# Nanobody edits against a SIS domain-containing protein

The target is a SIS (sugar isomerase) domain-containing protein from the Terrabacteria group. The site combines a largely nonpolar face of its N-terminal helix with neighboring helices, strands and loops that carry several charged residues.

Target sequence: MAAGLALVAAYRAGGKLLIFGNGGSAADSQHIAAEFVGRFYLERRALPAMALNVNSSAVTAIGNDLGFDVVFARQLEAFGRVGDVAMGLSTSGDSANVVAGLRRARESGLVTVALVGASGGRMAAYADHLVTIPSTDTPRIQETHILLGHIWSEMVEVALFGTPTW

Starting nanobody (VHH): QVQLVESGGGLVQAGGSLRLSCTASGYTVSTAINAWYRQAPGKERELVAAILTTGRALYADSVKGRFTISRDNTKNTVSLQMDSLKPEDTAVYYCNAIADLEGSLIVYDFWGQGTQVTVSS

Computed backbone of the complex, before any changes:
């Protein structure tokens, strides 16, 4: 609900989605970003979204030169603008590089959304919108995260491009 | 249903202050993302400030430190205090709300009719 509002508001303001996580959550990040850049149900213009795990040169350079804990935060510094949405995914809520990314995003005036499992962990302190899944089972949490990503893709399309109710 | 009514615009000299007010009806301001946008002639509408459902405020770089957005949940209003005004702040200012009415999964985008702010040098 609140995360969907944040995405609609960001796109209305000319902003973008910057989404990030590790492992299966990195795959979820890419999947969700593709729904906005490509399309979901509607024929419409591209919406800006970027998963921060996909430039492997940037990821490895930042990891090697600055530390892996700041791999997402550094990219949020470079690409984030006030009113953009930073969406961090971590089933534990405690992934250090996701926590650092959300913290940096909040300091830079981005709206922060955290997708977690049963506990918000350390991510909760930096989330404008905390989305918890009542499970400690990583596959179930990640399945639900992608389900929510599809729901939000539909909500955004309807809000921005849907036909008004007659 | 939902209405957003702006007030407080006008003519002011550079360095002066104005306070814009947006009275909302048909939704509760604390359940929405409320914002002020502005549009100068020949330019696209741009975000000035937003206040999240949590109460956290966000500001465009061009107004940070000079403008303050706030909301009053008892009066169901959203305000923009504008200090140290500059000629480049001249624009029509619009109140905006992004809301999920009555807990539906449908997100709505509401706009006021705008109020003119003119800052003379």

All structures and binding effects described here are computed predictions, not laboratory measurements. Numbering is sequential along each chain and follows no antibody scheme.

Initially, binder I33 (CDR1), Y37 and L47 (framework), and I98, D100, V107 and D109 (CDR3) line the target's N-terminal segment. Binder L52, R56 and L58 (CDR2) meet the patch around target V111 and D128. Each mutant is made from and compared with the parent, the best design so far.

## Y to I at position 59, D to E at position 109

Binder Y59 grazes target V82, and D109 forms a salt bridge with target R12. The mutant outperforms the start in silico and becomes the parent. Both new residues keep these contacts, although binder L58 no longer packs against target G109. The longer glutamate may reach the arginine more comfortably, but neither edit is tested alone.

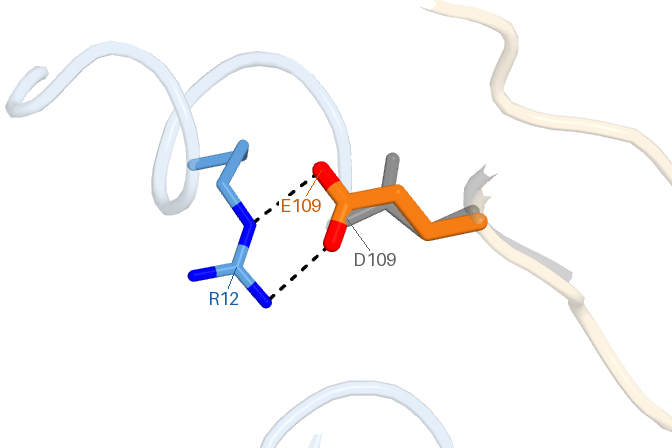
D to E at position 109 beside target R12, with the old side chain gray, the new one orange and target residues blue. These views use one predicted model apiece and draw its polar contacts as dashes; a bond that most other predictions lack is treated as absent in the text.

## R to I at position 56, E to Y at position 109

Binder R56 pairs with target D128 and hydrogen-bonds to the backbone of target R106 and L110, while E109 pairs with target R12. Predicted affinity is far lower, and the parent stands. No reliable binding pose emerges, plausibly because both salt bridges are removed together.

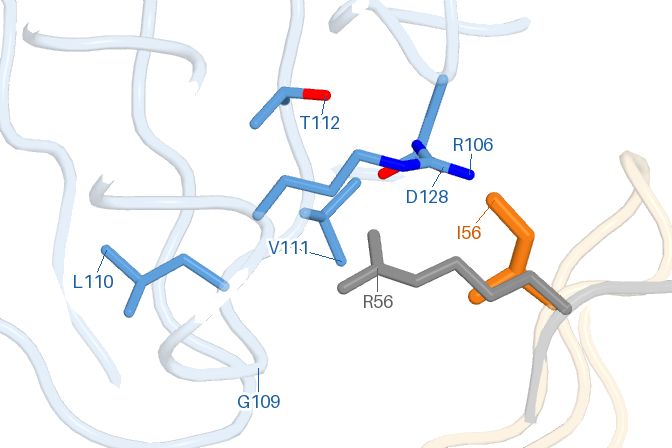
R to I at position 56, overlaid on the parent pose near target R106, L110 and D128.

## S to W at position 104, L to Y at position 105

In CDR3, S104 has no stable target contact and L105 rests against target M1. The calculation disfavors this pair, which is dropped. W104 finds no steady partner and Y105 still meets target M1, so the contacts do not explain the decline.

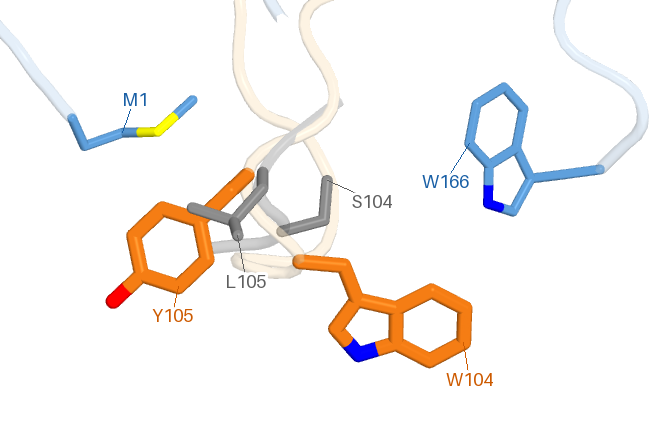
S to W at position 104 and L to Y at position 105, with target M1 and W166.

## R to Y at position 56, E to R at position 109

Binder R56 and E109 complement the charges of target D128 and R12, respectively. The mutant is a much poorer predicted binder and is discarded. Its placement is uncertain. Tyrosine cannot supply the positive charge, and arginine at 109 may repel target R12.

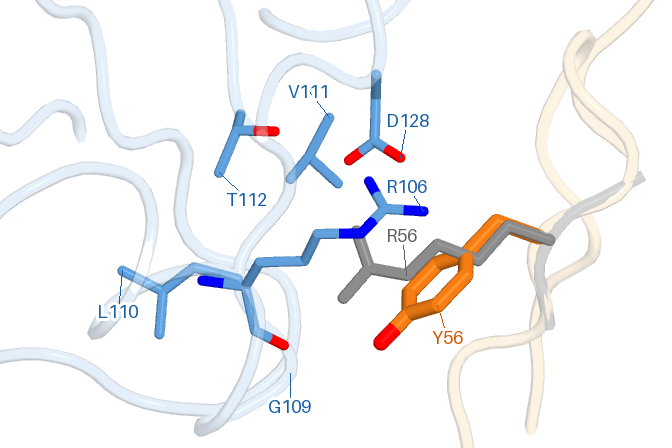
R to Y at position 56, overlaid on the parent pose near target R106, L110 and D128.

## T to N at position 54, I to V at position 98

T54 in CDR2 brushes target D128 and H129, and binder I98 sits on target L5, V8 and A9. These edits are predicted to be beneficial and are carried forward. N54 hydrogen-bonds to target D128, while the smaller V98 preserves the helix contacts. The added bond is a plausible, though unisolated, source of the gain.

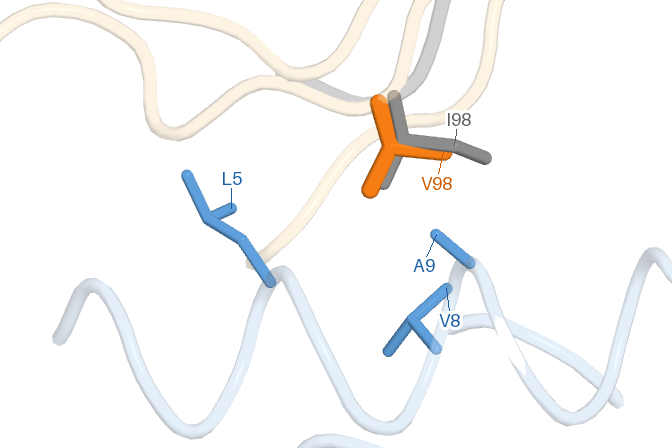
I to V at position 98, with target L5, V8 and A9.

## V to M at position 98, Y to L at position 108

In CDR3, V98 covers target L5, V8 and A9, and Y108 skims target P164. The mutant underperforms in silico and is not kept. M98 trades target L5 for R12, and L108 has no steady contact. Binder I33 loses target A6, Y37 its hydrogen bond to target A13, and W111 its packing against target R12. The longer methionine may displace the helix.

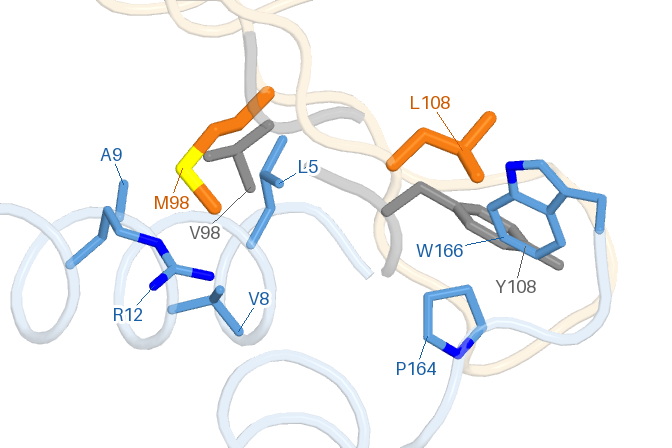
V to M at position 98 and Y to L at position 108, with target L5, R12 and P164.

## D to L at position 100, E to Y at position 109

Binder D100 lies against target M1, and E109 is salt-bridged to target R12. The calculation strongly disfavors the mutant, leaving the parent unchanged. L100 adds target L5 and Y109 hydrogen-bonds to target R12, but binder Y37 again loses its hydrogen bond and W111 its packing. A neutral hydrogen bond seems a poor substitute for the charge pair.

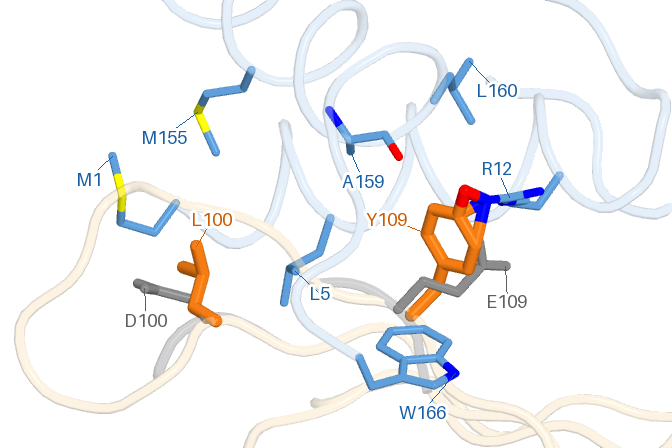
D to L at position 100 and E to Y at position 109, with target M1, L5 and R12.

## L to W at position 52, I to K at position 59

Binder L52 packs against target V111 and D128, while I59 lightly contacts target V82. Predicted affinity is much lower, and neither edit is retained. W52 exchanges target D128 for H129, K59 stays peripheral, and binder R56 stops packing against target R106. The bulky indole may disturb the CDR2 fit, although the added charge could also contribute.

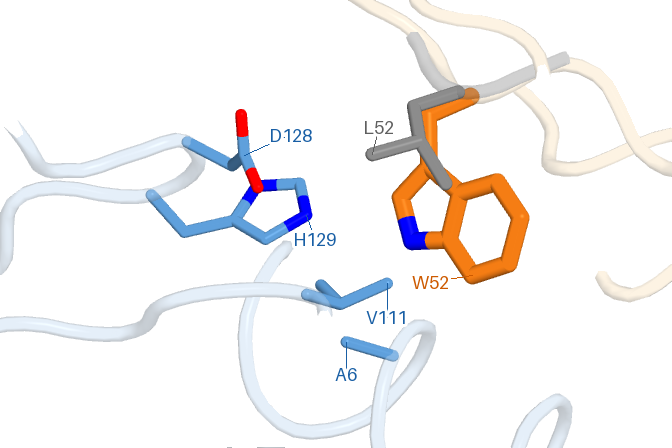
L to W at position 52, with target V111, D128 and H129.

## I to T at position 33, I to V at position 106

Binder I33 spans target L5, A6 and A9, and I106 in CDR3 contacts target W166. The pair is predicted to be deleterious and is set aside. V106 keeps its partner, whereas T33 retains only target A9. The smaller, polar threonine probably covers this nonpolar face less well.

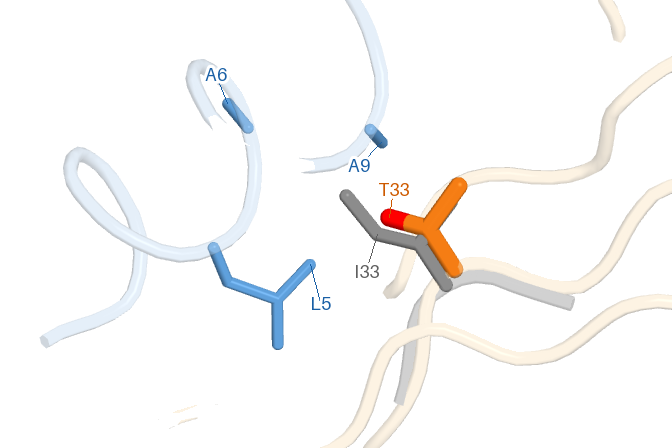
I to T at position 33, with target L5, A6 and A9.

## L to I at position 58, L to G at position 105

Binder L58 only skirts target V82, G83, G109 and V111, while L105 in this parent leans on target M155. The mutant is a better predicted binder and replaces the parent. I58 settles against target V111, and G105 merely grazes target M1 and M155. Isoleucine's branching may suit the strand surface, or glycine may relax CDR3.

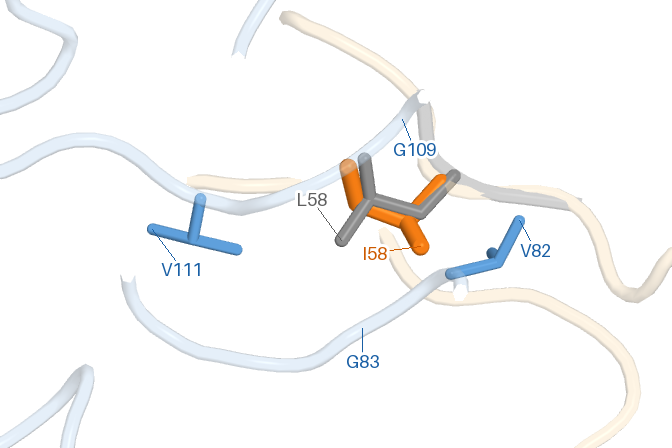
L to I at position 58, with target V82, G83, G109 and V111.

## R to K at position 56, D to Y at position 100

Binder R56 links target D128 with the target L110 backbone, and D100 touches target M1. The mutant underperforms by a wide margin in silico and is dropped. It has no dependable pose. Lysine keeps the charge but may lack the hydrogen-bonding geometry to serve both partners; the tyrosine could also be responsible.

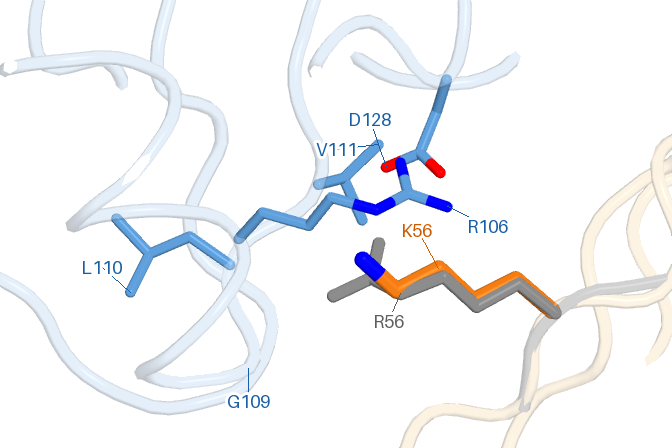
R to K at position 56, overlaid on the parent pose near target L110 and D128.

## R to K at position 56, E to P at position 109

Binder R56 and E109 supply the salt bridges to target D128 and R12. The combination is predicted to be strongly deleterious, so the parent remains. The binder cannot be placed with confidence. Beyond any cost of lysine, proline removes a negative charge and may distort the CDR3 backbone.

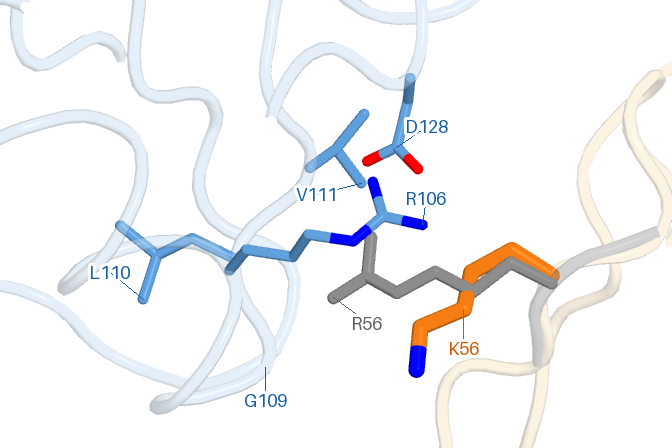
R to K at position 56, superposed on the parent pose with target R106, V111 and D128.

## Y to N at position 108, E to W at position 109

Binder Y108 now brushes target T165, and E109 pairs with target R12. This far poorer predicted binder is not adopted. N108 lacks steady contacts, while W109 reaches target R12, A159 and L160. That wider packing apparently cannot offset losing the salt bridge and the hydrogen bond from binder Y37 to target A13.

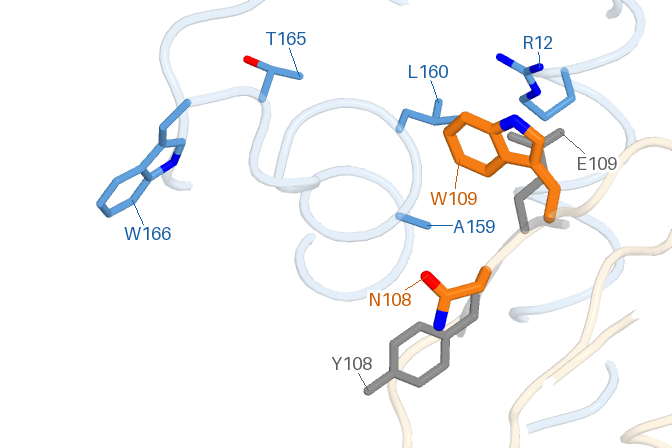
Y to N at position 108 and E to W at position 109, with target R12, A159, L160 and T165.

## L to D at position 101, G to R at position 105

In CDR3, L101 has no persistent partner, and G105 lies at the fringe of target M1 and M155. The edits are predicted to be neutral and are not carried forward. D101 remains unengaged and R105 packs against target M155, suggesting that packing here contributes little.

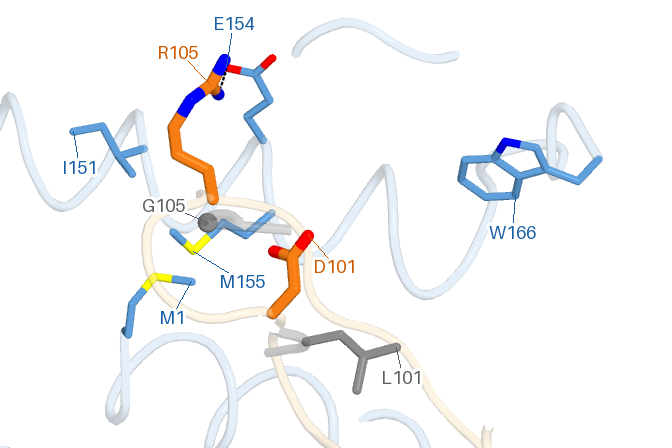
L to D at position 101 and G to R at position 105, with target M1, E154 and M155.

## D to E at position 100, F to Y at position 110

In CDR3, D100 rests on target M1, and F110 makes no steady contact. Predicted affinity is essentially unchanged, and the parent is kept. E100 only grazes target M1 and L5, and Y110 gains no stable partner. Both conservative edits appear tolerated at the interface margin.

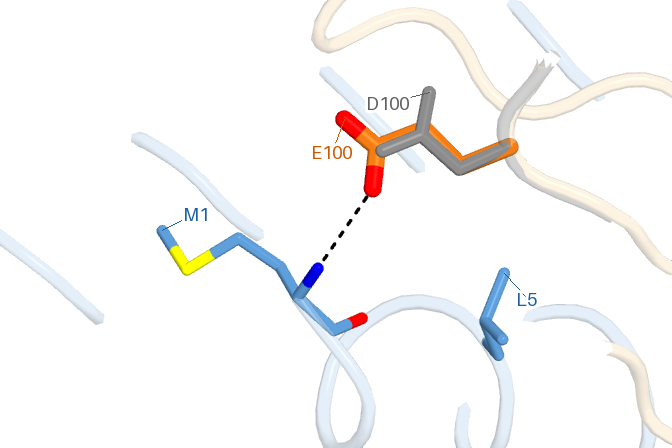
D to E at position 100, with target M1 and L5.

## A to T at position 99, V to F at position 107

In CDR3, A99 just reaches target L5, while V107 nestles against target L5, V8 and A159. The mutant is disfavored by the calculation and discarded. T99 stays marginal, and F107 adds target M1, G4 and M155 but loses A159. Despite its broader reach, the ring may be too large for a snug fit.

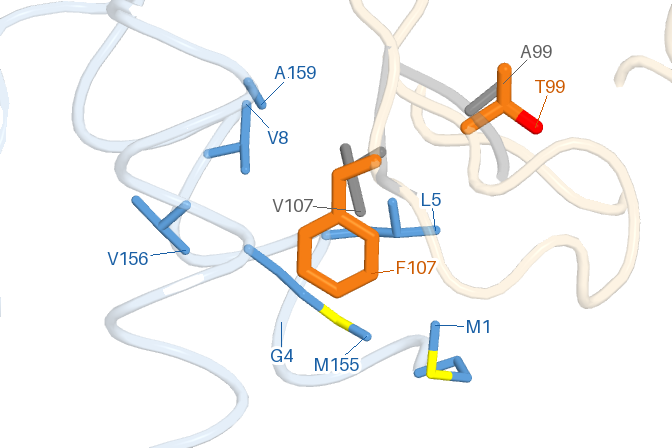
A to T at position 99 and V to F at position 107, with target L5, V8, M155 and A159.

## D to N at position 100, Y to M at position 108

Binder D100 contacts target M1, and Y108 skims target T165. The mutant performs about as well as the parent in silico and does not replace it. N100 keeps target M1, M108 has no stable contact, and binder V107 loses target A159. Neither the charge at 100 nor the ring at 108 seems essential, which points to M98 and W109 as the likelier liabilities in the earlier mutants involving position 108.

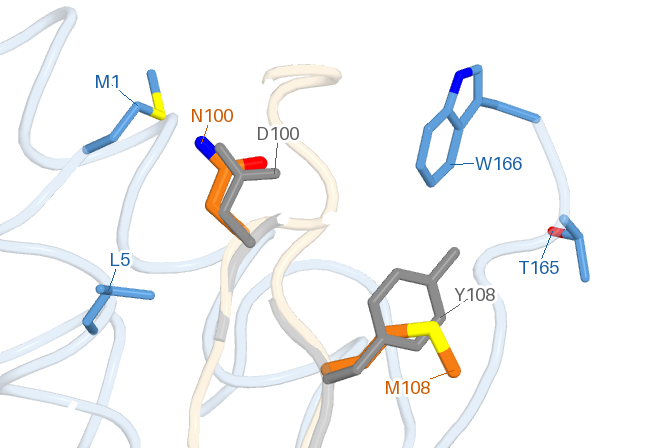
D to N at position 100 and Y to M at position 108, with target M1 and T165.

## The final design

The best design is the mutant that introduces I58 and G105, which also inherits N54, I59, V98 and E109. Its predicted affinity is far higher than that of the start, and its interface is modelled with confidence.

Final sequence: QVQLVESGGGLVQAGGSLRLSCTASGYTVSTAINAWYRQAPGKERELVAAILTNGRAIIADSVKGRFTISRDNTKNTVSLQMDSLKPEDTAVYYCNAVADLEGSGIVYEFWGQGTQVTVSS

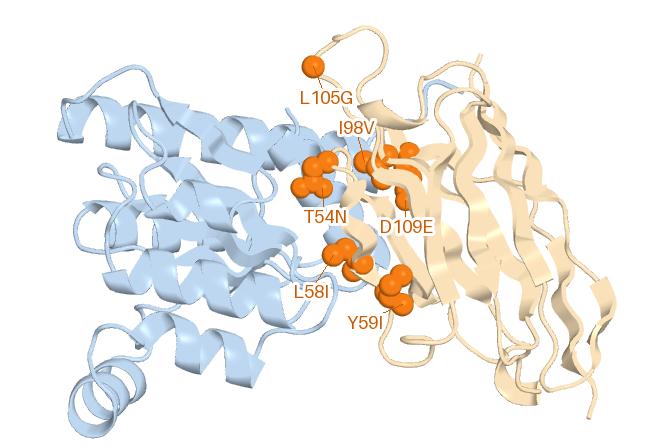
The final complex, with the target pale blue, the binder pale orange and side chains that differ from the start as orange spheres.

## What this target wants from a binder

The predictions favor two charged anchors: arginine at binder position 56, engaging target D128 and the L110 backbone, and an acidic residue at 109, facing target R12. Every mutant lacking either is a far poorer predicted binder, although each also carries a second edit.

Along the target's N-terminal helix, they favor modest aliphatic side chains at binder I33, V98 and V107, supported by framework Y37, L47 and W111. In CDR2, they favor L52 and I58 against target V111, with N54 hydrogen-bonding to target D128. Binder positions 100, 101, 105, 108 and 110 tolerate some variation.

The predictions argue against replacing either anchor with an aromatic residue, adding bulk at 52, 98 or 107, or making 33 small and polar. Touching more target residues does not in itself raise predicted affinity; matched charge and side-chain size appear to matter more.